Student: The target is a tail assembly chaperone protein from unclassified Caudoviricetes: MGIGLGEVEIKLMNAAGELQPVTLKPSLRATKLLSRNEGGLMATAQQIMNLNLDTFVRVIDLGVGFTEKGKEGLDQRVYDTGLAELSAPLVRFVHILINGGKPPKDSGEVDDEGEAGGNS

The starting binder is a nanobody: QVQLQESGGGLVQAGGSLRLSCAASGTLFNIVMMGWYRQAPGKEREFVATILSEGFILYADSVKGRFTISRDNAKNTVYLQMNSLKPEDTAVYYCAVVIESGGYYRYWGQGTQVTVSS

Modelled complex:
């Protein structure tokens, strides 16, 4: 089973010093909560590009859907993983939220006829 | 290995314009983001503008409405058109590219000086 439509896989450092895959899932809830940020989702994306750790943690928390216990130490995991490494996938995820949970088309794919319903 | 070459910097009077270019070459797998940062003396490097491969564009508030980022995919080149330049825009401007290949990797150019005189 691969990654679903609009989902973004990242890797986060664990306590043993290993990178573990986690999946960010687009949702109305994440969109609503991040939209409360001053300046909305665009401000969230700008803060990621300015390497604001708290913003990385918030986006990952809302994308994964951690429980209160499950998000303990998430800031340390994000710091240990590296903000520069995480910036591109997180900006992509915020852009997906802006698009209603749908990934945008790549610039080179608009003319290709793909097989219908091939993703499972 | 990725190489980035910036060009187009220089000395310009306030209110003037400059166009920066950054050509990427080398082992160019999946480029997912291209953009510009700048660093003034004594300050930290700060985000200026970025464009994702799917076309999403983002600007820092300090340059919005004055700067325009664009790209030419055939040339793997990103541009920054800088209009209405102010002395506060004086900095070394760095091109940055992020590539996806089993992970995400960021590469920086050597920088190009932009000096805006009053």
């Amino acid at each position: 089973m691969g990654i679903g439509l609009g989902e973004v896989e990242i890797k986060l450092m664990n306590a043993a010093g290993e990178l573990q895959p986690v999946t960010l899932k687009p949702s109305l809830r994440a969109t609503k909560l991040l939209s409360r940020n001053e300046g909305g989702l665009m401000a969230t994306a700008q803060q990621i590009m300015n390497l604001n750790l708290d913003t990385f943690v918030r986006v990952i928390d809302l994308g994964v859907g951690f429980t209160e216990k499950g998000k303990e130490g998430l800031d340390q995991r994000v710091y240990d993983t590296g903000l520069a490494e995480l910036s591109a996938p997180l900006v992509r995820f915020v852009h997906i939220l802006i698009n209603g949970g749908k990934p945008p088309k790549d610039s080179g794919e608009v003319d290709d006829e793909g097989e219908a319903g091939g993703n499972s | 290995q990725v190489q980035l070459q910036e060009s187009g910097g220089g000395l310009v009077q306030a209110g003037g314009s400059l166009r920066l270019s950054c050509a990427a070459s080398g082992t160019l797998f999946n480029i997912v983001m291209m953009g510009w940062y700048r660093q003034a003396p004594g300050k930290e490097r700060e985000f200026v503008a970025t464009i994702l491969s799917e076309g999403f564009i983002l600007y820092a508030d300090s340059v919005k409405g004055r700067f325009t980022i664009s790209r030419d995919n055939a040339k793997n080149t990103v541009y920054l058109q800088m209009n209405s330049l102010k002395p506060e825009d004086t900095a070394v401007y760095y091109c940055a590219v992020v590539i996806e290949s089993g992970g995400y990797y960021r590469y920086w150019g050597q920088g190009t000086q932009v000096t805006v005189s009053s």

How does it sit?

Tutor: Every structure and binding outcome here is a computed prediction, not a measurement. Numbering runs sequentially along each chain, without an antibody scheme.

The binder's Met33, Tyr37, Phe47 and Thr50 gather around target Met49. In CDR2, Leu52, Phe56 and Leu58 cover a largely hydrophobic helical surface including target Met42, Ala45 and Val91, while binder Glu54 forms a salt bridge with target Arg92. CDR3 rests against target Ala84, Ala88 and Pro89.

Student: Is G102S with G103T likely to harm binding?

Tutor: No, it is predicted to help, and this mutant becomes the current lead. The two CDR3 glycines offer little contact, whereas Ser102 makes a backbone hydrogen bond to target Lys11 and Thr103 meets target Leu19. Replacing glycines may also steady the loop, though neither substitution can be credited alone.

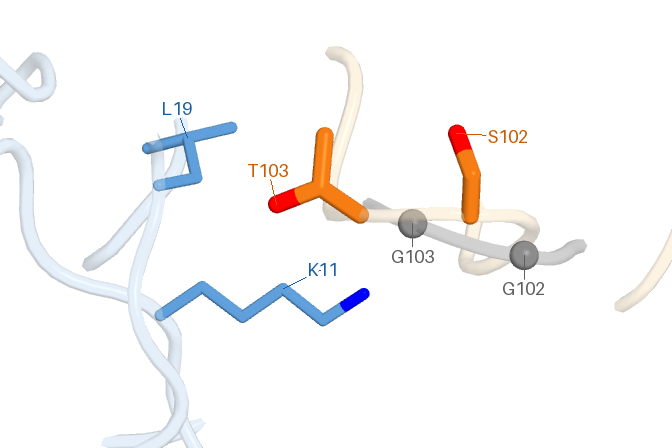
G102S and G103T near target Lys11 and Leu19, with old side chains gray, new ones orange and target residues blue. Only one of the repeated predictions is pictured each time, with dashes for its possible hydrogen bonds; some don't hold up in repeat predictions, and the text doesn't count them.

Student: How would binding shift with S53L?

Tutor: It is predicted to stay about level, so the lead stands. In CDR2, Ser53 only grazes target Arg92 and Ser107, and leucine finds no lasting partner for its hydrophobic surface.

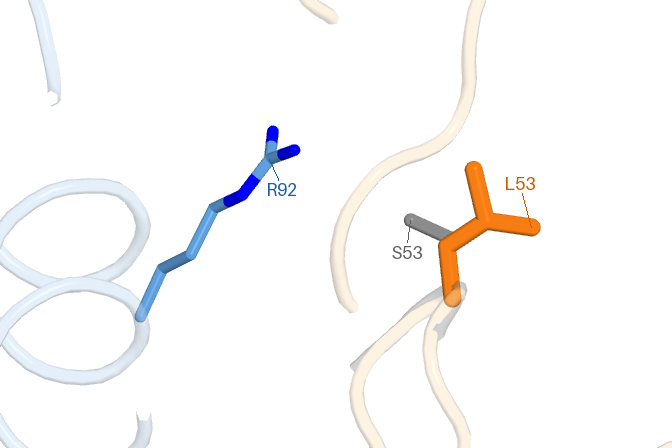
S53L beside target Arg92.

Student: Tell me what Y59L with T103D does to affinity.

Tutor: It lowers predicted affinity. Binder position 59 keeps its backbone hydrogen bond to target Gln46, but Asp103 only brushes target Leu19, where threonine packs. A carboxylate may suit that greasy neighbor poorly, although losing the tyrosine ring could also matter.

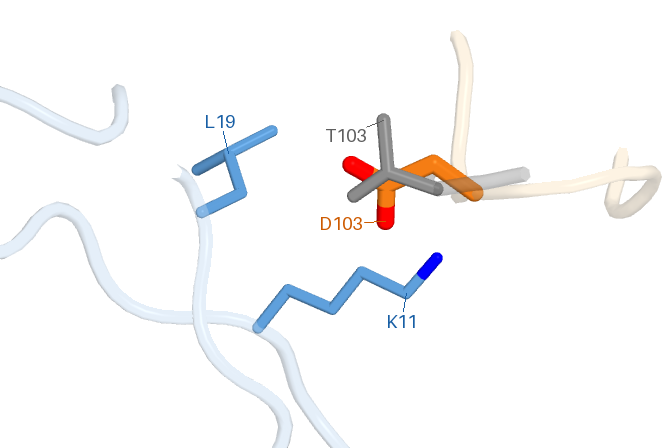
T103D near target Lys11 and Leu19.

Student: Is V32Y expected to increase affinity?

Tutor: No, a large decrease is expected. Val32 in CDR1 lies against target Arg92, and tyrosine also reaches target Ala88. However, the binder shifts and CDR3 loses its packing against target Leu19 and Ala84, suggesting the ring is too bulky here.

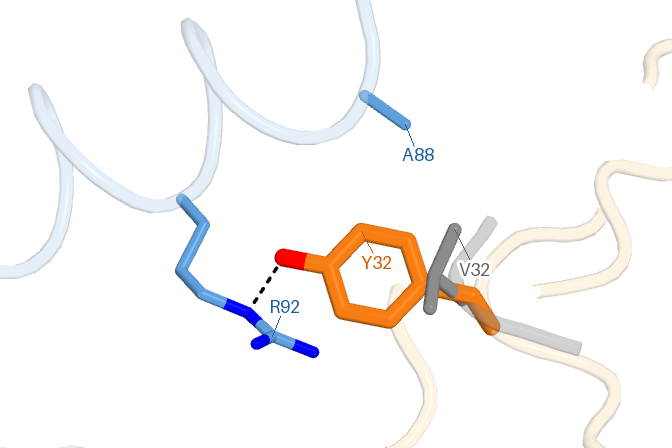
V32Y with target Ala88 and Arg92.

Student: Is binding preserved in the L52H mutant?

Tutor: No, it is predicted to fall sharply. Leu52 touches target Val91 and Arg92, while histidine trades Arg92 for Met49. The pose moves, and other binder residues lose contacts with target Met42, Ala88 and Pro104. A polar ring probably fits this hydrophobic spot badly.

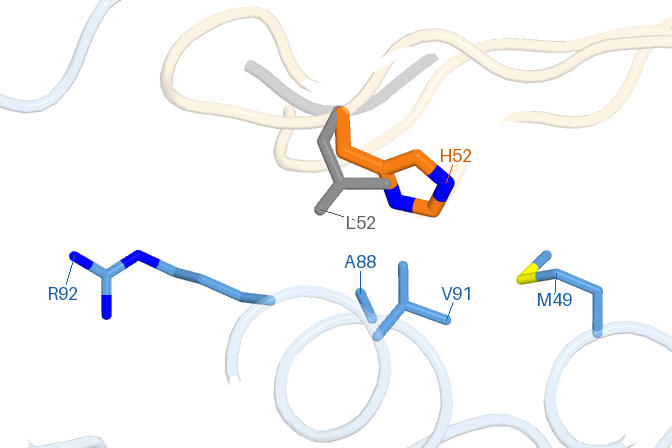
L52H among target Met49, Ala88, Val91 and Arg92.

Student: Is E54D with F56L likely to be harmful?

Tutor: No, it is modelled as neutral, and the lead is unchanged. Asp54 keeps the salt bridge to target Arg92 and swaps packing on Pro104 for a hydrogen bond to His95. Leu56 retains target His95 but gives up Met42 and Val91, and framework hydrogen bonds to target Gln46 and Asn50 disappear. Gains may offset losses.

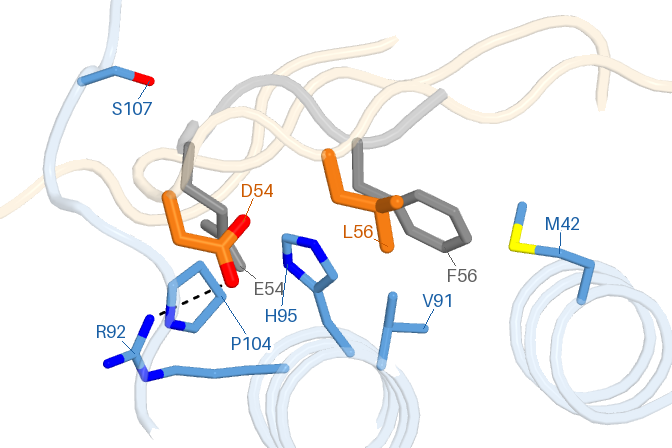
E54D and F56L near target Met42, Val91, Arg92, His95 and Pro104.

Student: How would binding change if the binder took on L58Y?

Tutor: It is predicted to weaken. Leu58 rests on target Ala45 and Gln46, whereas tyrosine spreads further and hydrogen-bonds to target His95. The binder moves, and its Phe56 loses target Met42 and Val91, so the new ring may be crowding out a neighbor.

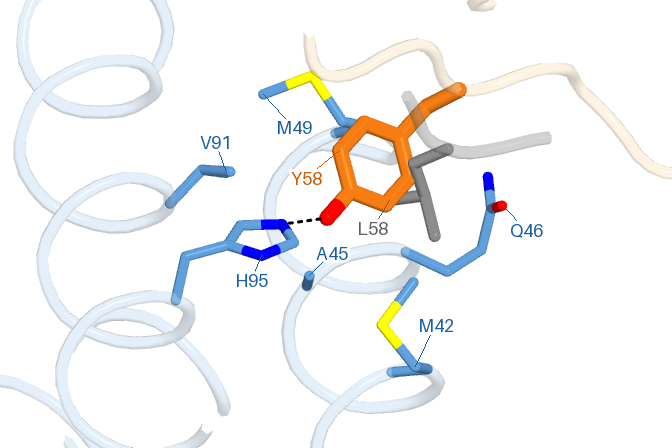
L58Y with target Met42, Ala45, Gln46, Met49, Val91 and His95.

Student: What does Y104W do to affinity?

Tutor: It reduces computed affinity. Tyr104 in CDR3 lies on target Glu85 and Pro89. Tryptophan keeps Pro89 but turns toward target Ala88 and Arg92, and contacts elsewhere with target Gln46 and Leu19 are lost. The larger ring seems to force a less favorable pose.

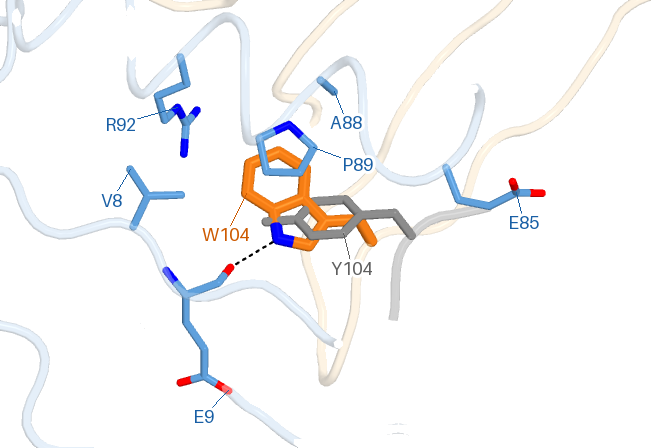
Y104W near target Glu85, Ala88, Pro89 and Arg92.

Student: Should we expect M33I to increase affinity?

Tutor: No, a decrease is expected. Met33 in CDR1 spans target Met49, Ser87 and Ala88, while isoleucine reaches only Ala88. Methionine's long, flexible chain appears better suited to bridging them.

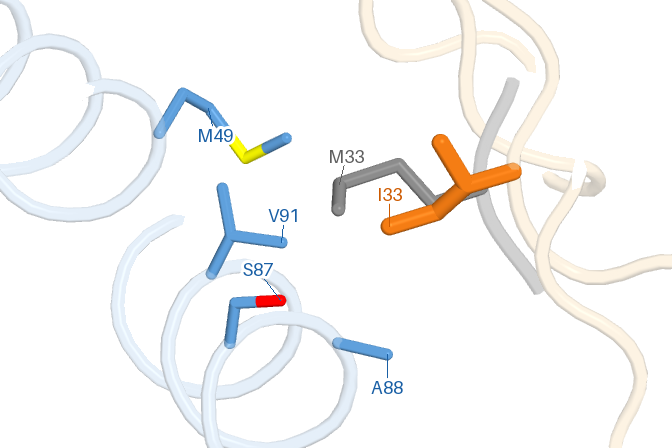
M33I with target Met49, Ser87 and Ala88.

Student: Is binding preserved when M33I comes with R106K?

Tutor: No, predicted binding is greatly reduced. In the lead, Met33 makes that bridge and Arg106 lies against target Ala84. The mutant cannot be placed reliably, so its contacts explain nothing. Since it fares worse than M33I alone, the lysine probably adds to the damage.

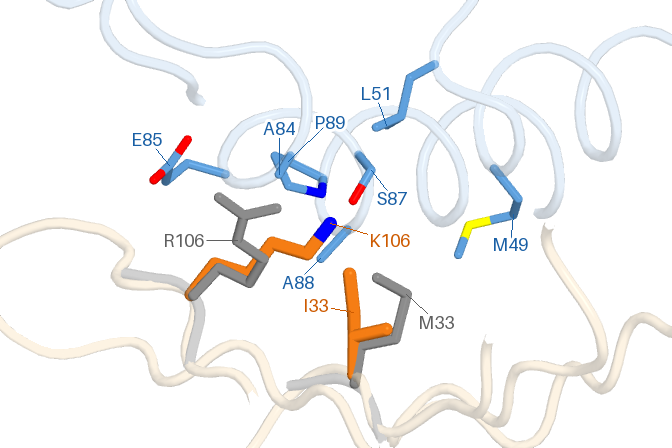
M33I and R106K laid onto the earlier design's pose, near target Met49, Ala84, Ser87 and Ala88.

Student: Is L58I likely to hurt binding?

Tutor: No, a benefit is predicted, making this the current lead. Isoleucine keeps leucine's contacts with target Ala45 and Gln46 and adds Met42, Met49 and Val91. The pose adjusts at the cost of some CDR3 packing, but branching nearer the backbone seems to fit this hydrophobic patch better.

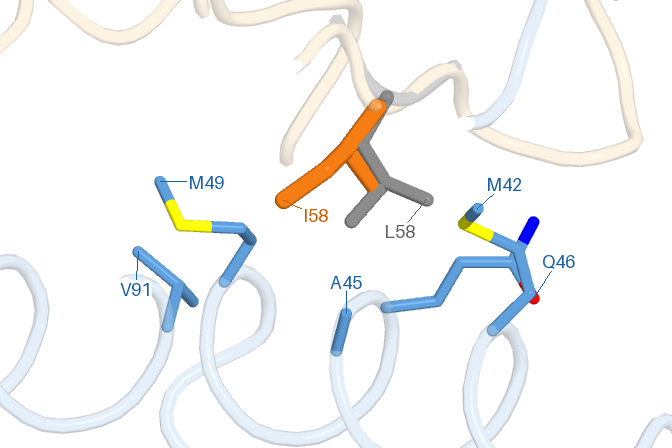
L58I among target Met42, Ala45, Gln46, Met49 and Val91.

Student: How would binding respond to E54S?

Tutor: No real shift is predicted, so Glu54 stays. In this lead it leans on target Pro104, whereas serine hydrogen-bonds to target His95. As the pose moves, binder Glu100 gains a salt bridge to target Arg92, possibly compensating.

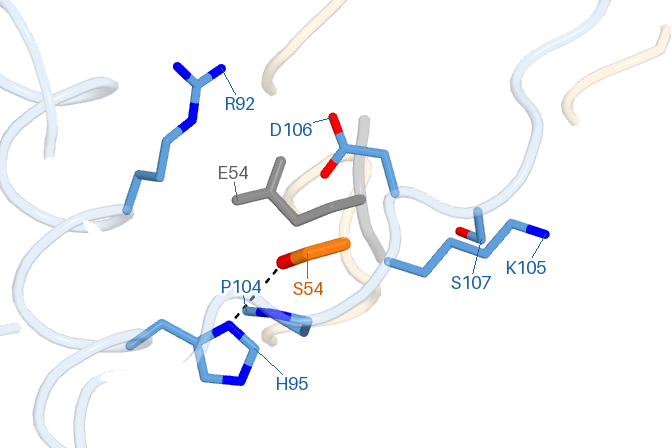
E54S near target Arg92, His95 and Pro104.

Student: Tell me what I57R does to affinity.

Tutor: It lowers predicted affinity steeply. Ile57 in CDR2 touches target Gly114 and shares a backbone hydrogen bond with target Gly117. Arginine merely skims target Asp106, and the binder adopts a different pose. A long, charged chain may upset the fit against the target's tail end.

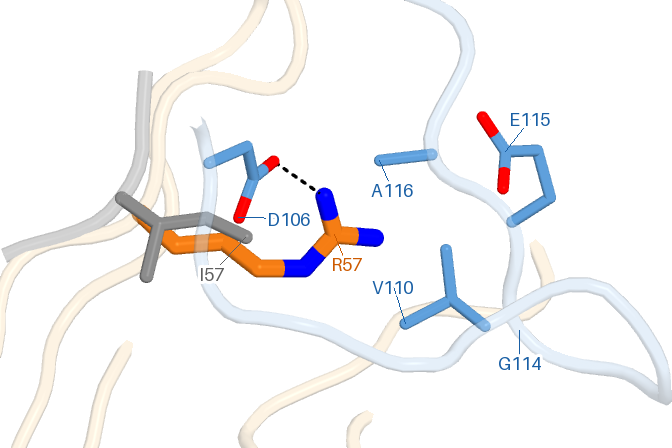
I57R, with the old binder laid onto the new pose, near target Asp106 and Gly114.

Student: Is S53I expected to raise affinity?

Tutor: No, little change is expected, and the lead stands. Serine is just within reach of target Asp106, and isoleucine of target Arg92, so neither seems to contribute much.

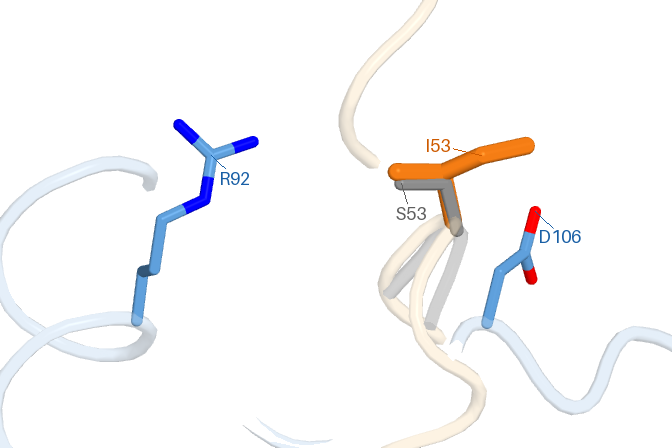
S53I with target Arg92 and Asp106.

Student: Does binding hold up with E54K and I57L?

Tutor: No, it is predicted to decline. Lys54 keeps target Pro104 and adds His95 and Lys105, while Leu57 loses the hold on target Gly114 and Gly117. The pose shifts, breaking binder Tyr37's hydrogen bond to target Met49. Either positive charge beside a target lysine or the altered shape at 57 could be responsible.

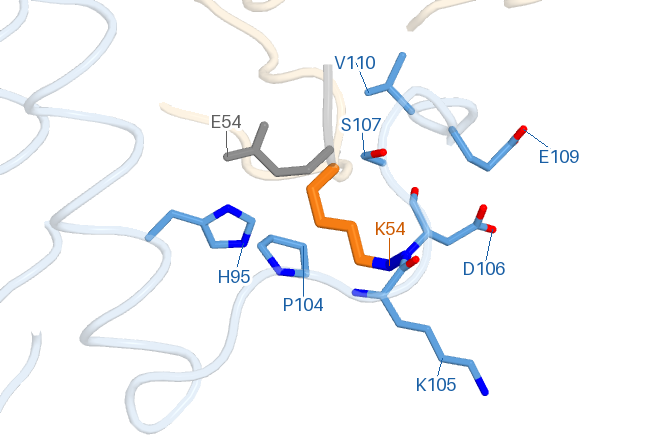
E54K near target His95, Pro104 and Lys105.

Student: Is V98N likely to be harmful?

Tutor: No, it is predicted to be beneficial, and this mutant becomes the current lead. Like valine, asparagine at this CDR3 position rests on target Ala88, but its amide also hydrogen-bonds to the backbone of target Ala84. That may settle the loop, since binder Glu100 now pairs with target Arg92 and binder Tyr104 bonds to the backbone of target Lys11.

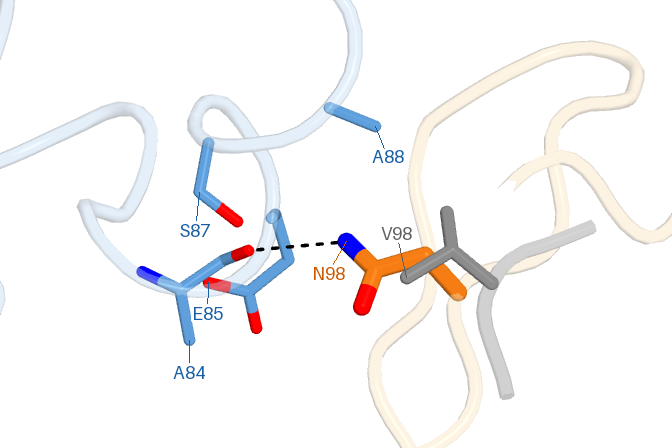
V98N with target Ala84 and Ala88.

Student: How would binding shift with I58L and N98Y together?

Tutor: It is expected to weaken. Leu58 touches target Met42 and Ala45 but lets go of Gln46, Met49 and Val91. Tyr98 stays on target Ala88 without the bond to Ala84, and binder Tyr104 leaves target Lys11 as the pose moves. Both substitutions remove a favored residue, so both may contribute.

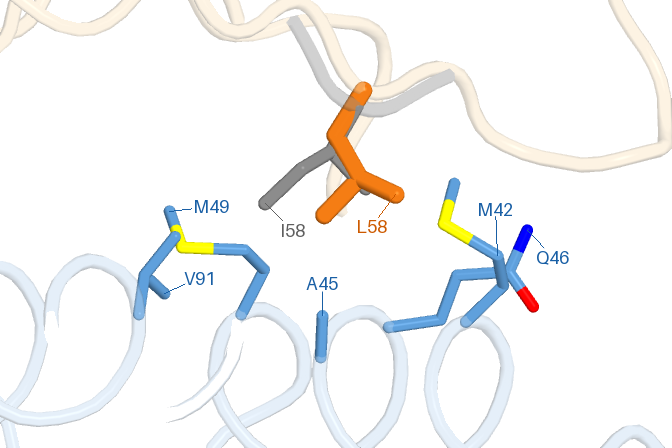
I58L among target Met42, Ala45, Gln46, Met49 and Val91.

Student: What does S53L do to affinity in this lead?

Tutor: It leaves predicted affinity about the same and is not kept. Ser53 has no stable target contact, and leucine only grazes target Val110, again suggesting a peripheral position.

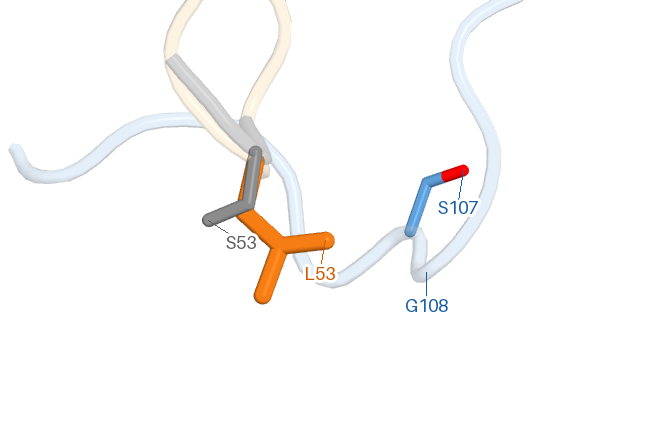
S53L near target Ser107 and Gly108.

Student: Which design comes out best overall?

Tutor: The one carrying L58I, V98N, G102S and G103T. It is predicted to bind far better than the start, with a confidently modelled interface: QVQLQESGGGLVQAGGSLRLSCAASGTLFNIVMMGWYRQAPGKEREFVATILSEGFIIYADSVKGRFTISRDNAKNTVYLQMNSLKPEDTAVYYCAVNIESSTYYRYWGQGTQVTVSS

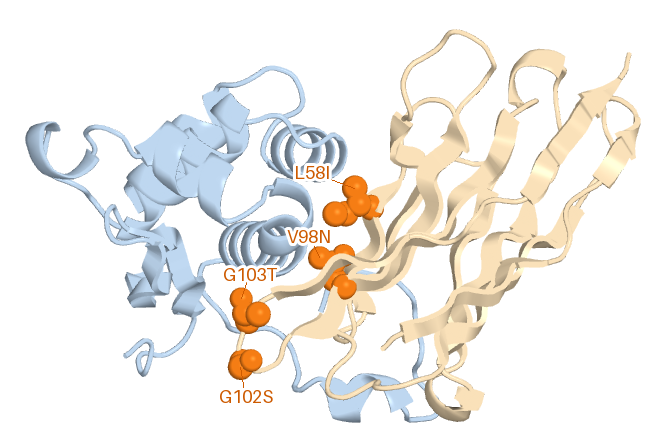
The final complex, with the target pale blue, the binder pale orange and side chains that differ from the start as orange spheres.

Student: What does this target want from a binder?

Tutor: The predictions favor a closely fitted hydrophobic center. The binder's flexible Met33, along with Tyr37, Phe47 and Thr50, surrounds target Met49. Its aliphatic Leu52 and Ile58 cover target Val91, and its Phe56 lies on target Met42, His95 and Ile98.

Around that center they favor polar anchors: a small amide at binder 98 for the backbone of target Ala84, Ser102 and Tyr104 for target Lys11, and Arg106 for target Ser87. Binder Tyr59 and Asp61 hydrogen-bond to target Gln46. Binder Glu54 and Glu100 pair with target Arg92, although serine is tolerated at 54. Binder Ile57 looks worth keeping, while position 53 makes little difference.

They disfavor larger rings at binder positions 32, 58 and 104, histidine at 52, isoleucine at 33 and arginine at 57. A side chain that touches more of the target can still lower predicted binding when its neighbors lose their grip.